Q: The target is a transcriptional repressor from Bacteroidia bacterium.

Target sequence: MDVHKHILRDKISTGGLKVTPQRVAILETLVQMKNHPTADNIYSKLQKQQPNISLGTVYKTLETLATHGIINKVNTDTGLLRYDAITENHHHLICIDKQDISDYFDQDLDRLLTEYFTHHPIPGFTIKHLKLHIIGSFTRNHKH

Starting binder sequence: QSEAEKELEALGKDMILNLAKMLEKILKDGSMSPKERRKKLKKFKKDAKELVEFFIELIKEAAEKEAKEAKQ

Here is the predicted structure of the unmutated complex.
Amino acid sequence: MDVHKHILRDKISTGGLKVTPQRVAILETLVQMKNHPTADNIYSKLQKQQPNISLGTVYKTLETLATHGIINKVNTDTGLLRYDAITENHHHLICIDKQDISDYFDQDLDRLLTEYFTHHPIPGFTIKHLKLHIIGSFTRNHKH
Amino acid sequence: QSEAEKELEALGKDMILNLAKMLEKILKDGSMSPKERRKKLKKFKKDAKELVEFFIELIKEAAEKEAKEAKQ
């Protein structure tokens, strides 16, 4: 058994879903892409190996996986819905030059944000999650 | 506008754009024979119907959830 496939099946089962070949294939495609793909991106890549898969099946499966917490939806206000196989709380770097999204994990930043709002609570509001969209551009390496 | 409505709007926009992209690709592919184009359009019709029916079901579920919450 492929260890990678076992991990994917376990994620689906732990999320409370019956493990099916379609659910595994779509989740695997999302995990492999690592670039916060749209449903169309996932469909196009998966269709190369499964040419009879419908776009409706891809959308239905992505919605089911998201509803069960196996994947996350990412809305960037640019209009297209994207998907993220990483469900742990984290931030995103949004590159304005290439419309590219990178994952950003920073426990020190998370601690700082938590500490700030512990001492500066928002009146009448309970914070459940803090997710930053850090918008900018990557700079060229200037060490030359 | 609720978070559920914002999410449905984004999803619906994405679905519409993807359907339009698929249809355009079928219509503009000059290398495709008339028989293959007819086959792909028939598949497109089936796929589009499934997707629209799925989206309508999501709208129904969201409307039912809002009605339930409004009674609290």
């Amino acid at each position: 058994m492929d260890v990678h496939k076992h991990i994917l099946r376990d994620k689906i089962s732990t999320g409370g879903l019956k493990v099916t070949p379609q659910r595994v294939a779509i989740l695997e495609t999302l995990v492999q892409m690592k670039n916060h793909p749209t449903a169309d991106n996932i469909y196009s890549k998966l269709q190369k190996q499964q040419p009879n898969i419908s776009l409706g099946t891809v959308y239905k499966t992505l919605e089911t996986l998201a509803t069960h917490g196996i994947i996350n939806k990412v809305n960037t206000d640019t209009g297209l819905l994207r998907y993220d196989a990483i469900t742990e709380n984290h931030h995103h770097l949004i590159c304005i030059d290439k419309q590219d999204i990178s994952d950003y994990f920073d426990q020190d930043l998370d601690r700082l944000l938590t500490e700030y709002f512990t001492h500066h609570p928002i009146p009448g509001f309970t914070i459940k999650h803090l997710k930053l969209h850090i918008i900018g551009s990557f700079t060229r390496n200037h060490k030359h | 506008q609720s978070e559920a409505e914002k999410e449905l709007e984004a999803l619906g926009k994405d679905m519409i754009l993807n359907l339009a992209k698929m249809l355009e690709k079928i219509l503009k592919d000059g290398s495709m024979s008339p028989k293959e184009r007819r086959k792909k359009l028939k598949k497109f019709k089936k796929d589009a119907k499934e997707l629209v029916e799925f989206f309508i079901e999501l709208i129904k579920e969201a409307a039912e959830k809002e009605a339930k919450e409004a009674k609290q």

A: All structures and effects on binding here are computed by a model, and none is measured.

Q: Round 1 replaces D with Y at position 14 of the binder. In the first helix, D14 hydrogen-bonds to the target's Y59 and lies against Y59 and L80. Is predicted binding preserved?

A: No, it's greatly reduced, and the starting design remains the running best. The variant has no reliably modelled placement on the target. Probably the large ring cannot fit where the short carboxylate sits or reproduce its hydrogen bonding.

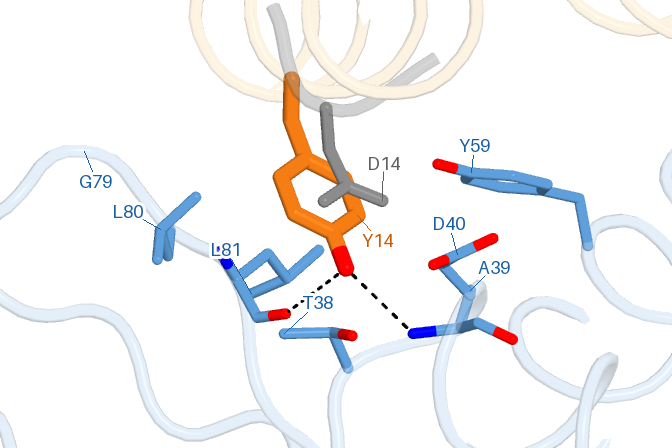
D to Y at binder position 14, with the old side chain gray, the new one orange, and target residues, including Y59 and L80, blue. Throughout, dashed lines are the polar contacts of just the one model drawn; the discussion ignores those that don't recur across predictions.

Q: Round 2 is E to Y at position 7, where E7 forms a salt bridge with the target's K73. Is the predicted effect beneficial, detrimental or neutral?

A: Detrimental, so it is dropped. Y7 hydrogen-bonds to the target's E63 and K73 and rests against K73 and L81. These contacts don't explain the decline, though the ring may be awkwardly bulky here.

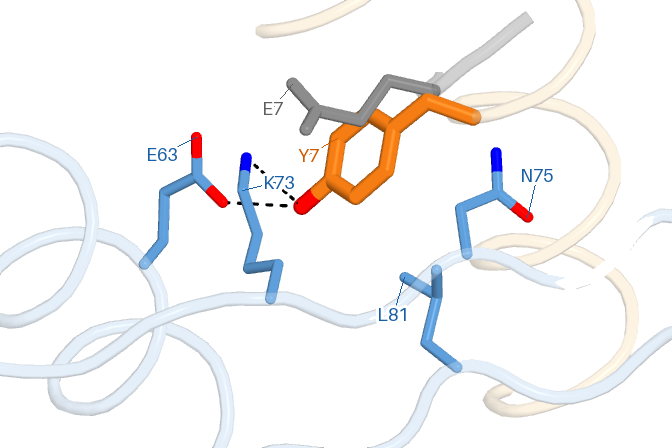
E to Y at position 7, with target residues E63, K73, N75 and L81.

Q: Round 3 is L to A at position 58, in the second helix, where L58 leans on the target's E63. Will the binder be expected to engage more strongly?

A: No, less strongly, and L58 stays. A58 makes no lasting contact, and the binder's L11 also loses touch with the target's L81. Leucine's bulk may help seat both helices.

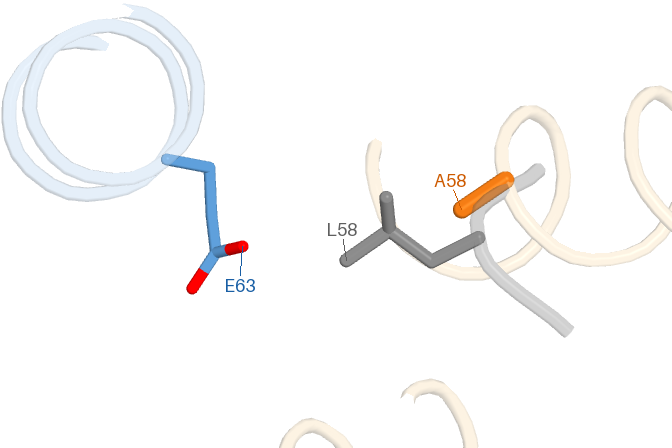
L to A at position 58, with the target's E63.

Q: Round 4 returns to the binder's E7, the partner of the target's K73, with E to Q at position 7. Does modelled binding hold up?

A: Yes, essentially, and the running best is unchanged. Uncharged Q7 only grazes K73, suggesting that the salt bridge contributes little.

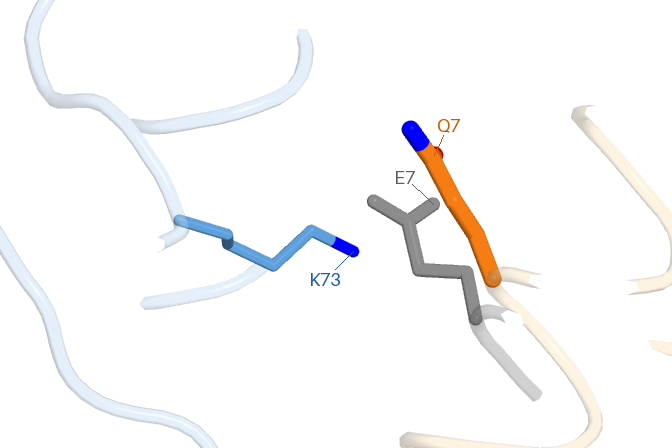
E to Q at position 7, with the target's K73.

Q: Round 5 is L to M at position 51. In the second helix, L51 nestles against the target's L55 and Y59. Which label fits the prediction: beneficial, detrimental or neutral?

A: Neutral, so L51 remains. M51 keeps those contacts and also reaches the target's G56. Either nonpolar chain seems to cover this patch adequately.

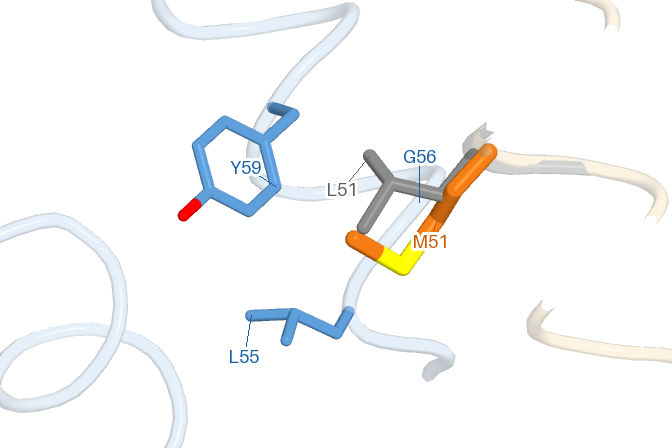
L to M at position 51, with target residues L55, G56 and Y59.

Q: Round 6 is E to D at position 50, where E50 only brushes the target's S54 and K60. Is a stronger hold predicted?

A: No, one about as strong, and it isn't adopted. D50 forms a salt bridge with K60, but water may compete for these charges and leave little net gain.

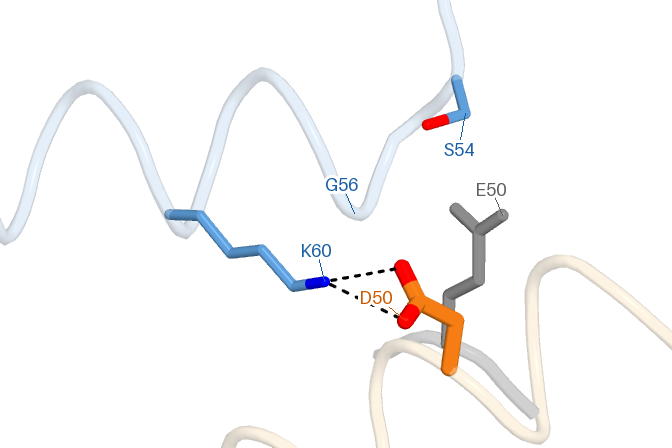
E to D at position 50, with target residues S54, G56 and K60.

Q: Round 7 combines K to H at position 13 with F to Q at position 54. The binder's K13 has no stable contact, while F54 lies across the target's Y59, K60 and E63. Is binding preserved in the model?

A: No, it falls sharply, and both are discarded. No dependable bound arrangement emerges. Losing the aromatic surface is a plausible cause, but the replacements can't be separated here.

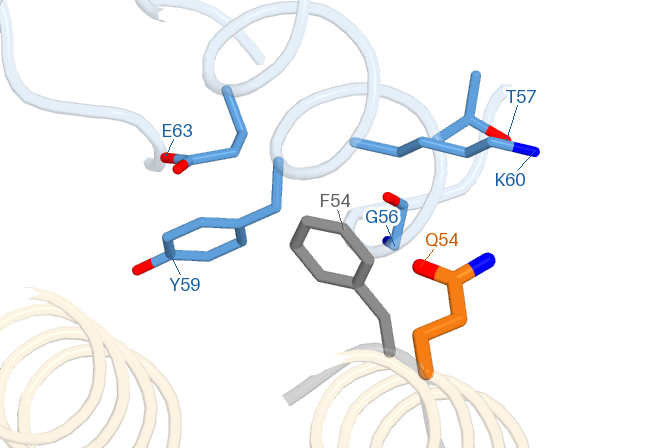
F to Q at position 54, with target residues including Y59, K60 and E63.

Q: Round 8 pairs K to L at position 13 with N to Y at position 18. The binder's K13 has no regular partner, while N18 touches the target's D40 and hydrogen-bonds to Y59. Beneficial, detrimental or neutral, as computed?

A: Strongly detrimental, so neither is kept. The model cannot place this binder with confidence. Tyrosine may overcrowd a small polar site, although the change at 13 could share responsibility.

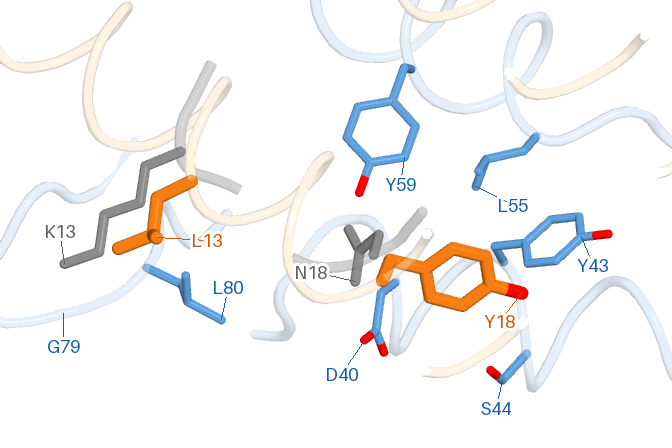
N to Y at position 18 and K to L at position 13, with target residues including D40, Y59, G79 and L80.

Q: Round 9 is L to V at position 11, where L11 sits against the target's Y59 and L81. Should the modelled binder engage more strongly?

A: No, less strongly, and L11 stays. V11 still meets L81 but loses Y59, probably because valine is too short to span the two.

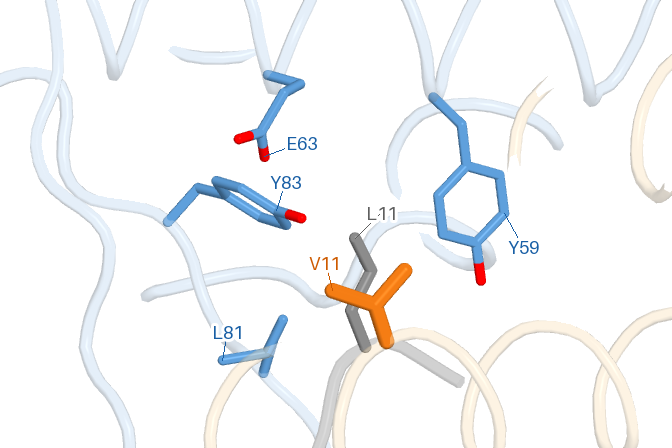
L to V at position 11, with target residues including Y59 and L81.

Q: Round 10 is E to D at position 7, shortening the side chain that pairs with the target's K73. Is predicted binding maintained?

A: Yes, essentially, and E7 remains. D7 gives up the salt bridge and hydrogen-bonds to the target's N75. With glutamine also tolerated, this position seems to need no particular partner.

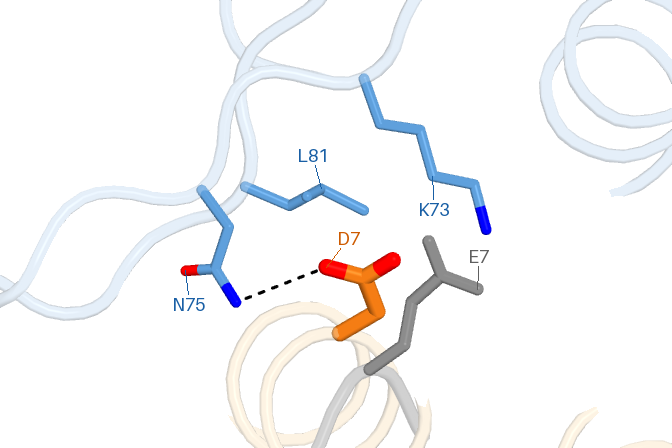
E to D at position 7, with target residues K73, N75 and L81.

Q: Round 11 combines L to I at position 17 with F to W at position 54. The binder's L17 touches the target's L80, and F54 covers Y59, K60 and E63. Is the pair predicted to be beneficial, detrimental or neutral?

A: Beneficial, and both enter the new running best. I17 and W54 keep the same partners. Elsewhere, the binder's D14 and K43 gain hydrogen bonds to the backbone of the target's L81 and I53, respectively, while its K21 loses a salt bridge to the target's D40. The broader ring or the branched isoleucine may seat the helices better, but neither can be credited alone.

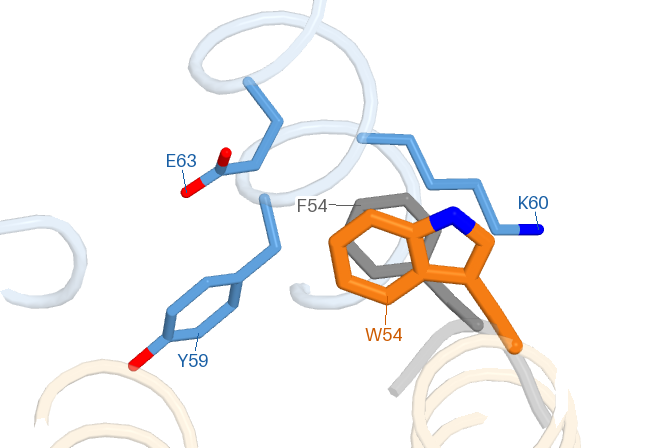
F to W at position 54, with target residues Y59, K60 and E63.

Q: Round 12 is K to R at position 25, in the first helix, where K25 just skims the target's D40 and S44. Will that strengthen predicted engagement?

A: Yes, and this becomes the running best. R25 forms a salt bridge with D40. Arginine's long reach and broad charged tip likely suit this carboxylate, which the binder's K21 no longer pairs with.

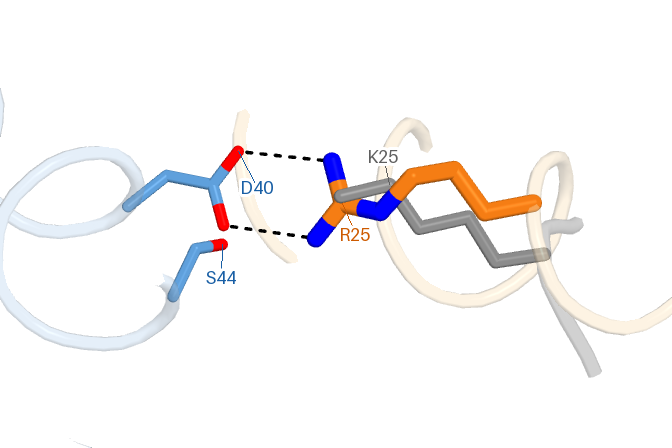
K to R at position 25, with target residues D40 and S44.

Q: Round 13 is N to T at position 18, where N18 contacts the target's D40 and hydrogen-bonds to Y59. Is computed binding preserved?

A: Preserved and improved, so T18 joins the running best. It makes the same contacts, which leaves the gain unexplained. Perhaps compact threonine fits more snugly while its hydroxyl supplies the hydrogen bond.

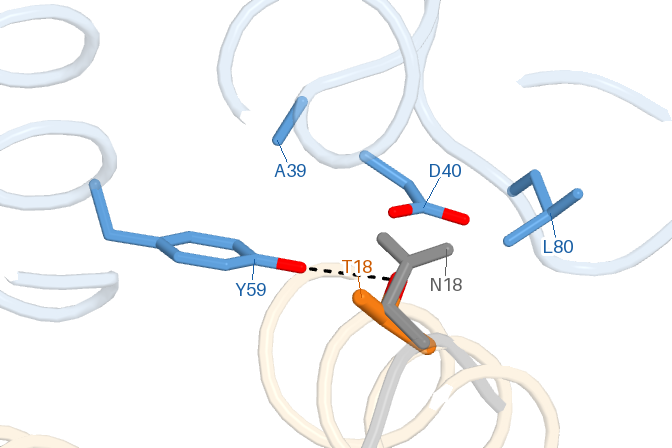
N to T at position 18, with target residues A39, D40, Y59 and L80.

Q: Round 14 pairs K to L at position 43 with W to Q at position 54. In the second helix, K43 hydrogen-bonds to the target's Y43 and the backbone of I53, while W54 spans Y59, K60 and E63. What label does the prediction earn?

A: Detrimental, and both are set aside. L43 has no persistent contact, and Q54 touches only K60. The binder's D47 and L51 also lose the target's S54 and G56, respectively, and its E50 loses a salt bridge it has by now with K60. The second helix appears to loosen. Both variants carrying Q54 fare worse, which suggests a ring matters there, though neither isolates it.

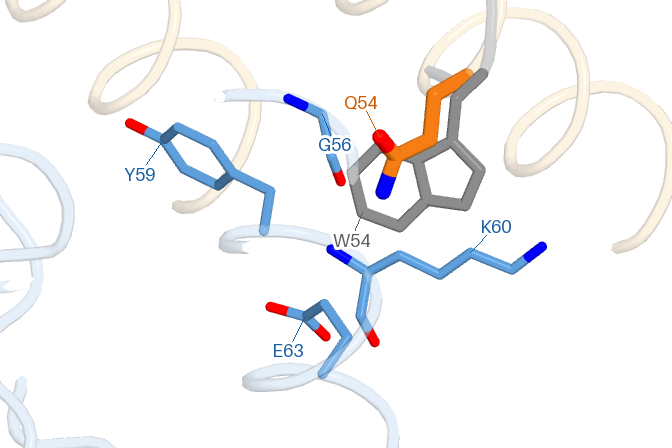
W to Q at position 54, with target residues G56, Y59, K60 and E63.

Q: Round 15 is K to R at position 13, where K13 now lightly touches the target's G79. Is tighter engagement expected?

A: No, about the same, so K13 stays. R13 settles against G79, but glycine offers no charged partner, which may be why it adds little.

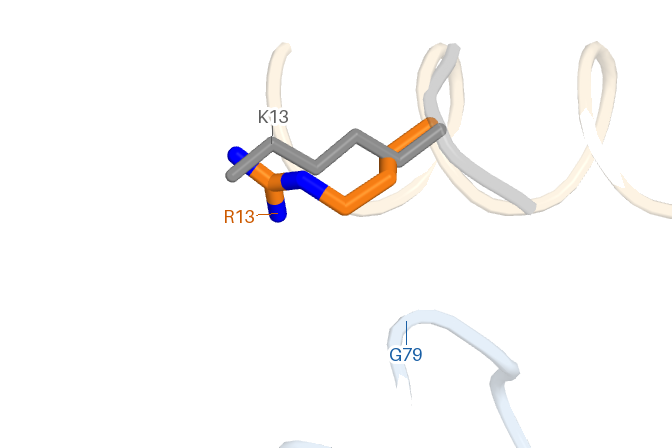
K to R at position 13, with the target's G79.

Q: Round 16 combines M to G at position 22 with K to A at position 68. The binder's M22 rests on the target's Y43 and L55, while K68 makes no sustained contact. Is predicted binding preserved?

A: Yes, essentially, and the running best stands. Neither new residue holds a contact with the target. The methionine's packing may be dispensable, although an offsetting effect from A68 can't be excluded.

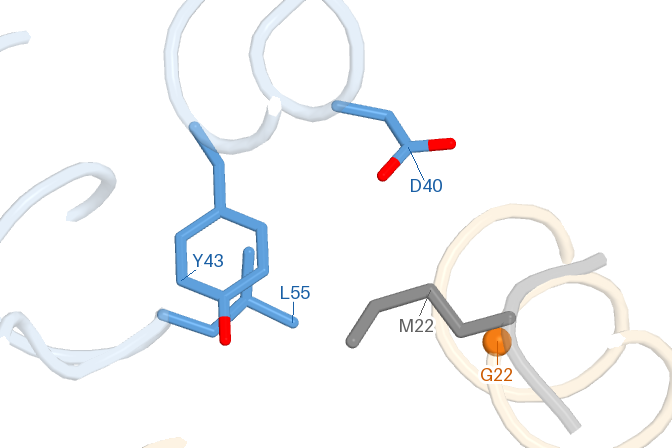
M to G at position 22, with target residues D40, Y43 and L55.

Q: Which design is best overall?

A: The one from round 13, carrying L to I at position 17, N to T at position 18, K to R at position 25 and F to W at position 54. It is predicted to bind far better than the start, with a confidently modelled interface.

Final binder sequence: QSEAEKELEALGKDMIITLAKMLERILKDGSMSPKERRKKLKKFKKDAKELVEWFIELIKEAAEKEAKEAKQ

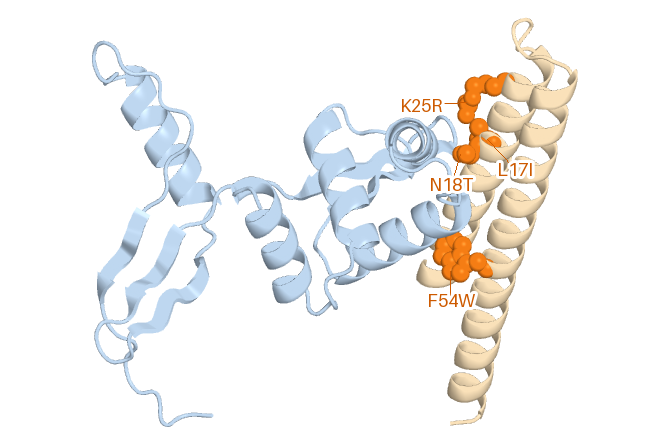
The final complex, with the target pale blue, the binder pale orange and side chains that differ from the start as orange spheres.

Q: What does this target want from a binder?

A: The predictions favor surrounding the target's Y59 from both helices. That means nonpolar side chains with enough reach at binder positions 11, 15 and 51, and a broad aromatic at 54 across the target's Y59, K60 and E63, with leucine at 58 in apparent support. Small polar residues, D14 and T18, hydrogen-bond to Y59, while the binder's I17 covers the target's L80.

Around this core, they favor arginine at 25 for the target's D40, and the best design keeps lysine at 43 for the target's Y43 and I53 backbone. Binder positions 7 and 50 tolerate similar polar residues, and 22 appears forgiving.

They argue against tyrosine at 7 or 14 and against shortening the leucines at 11 or 58. Tyrosine at 18 and glutamine at 54 also look unfavorable, though both appear only in paired replacements. An added contact alone does not ensure better predicted binding.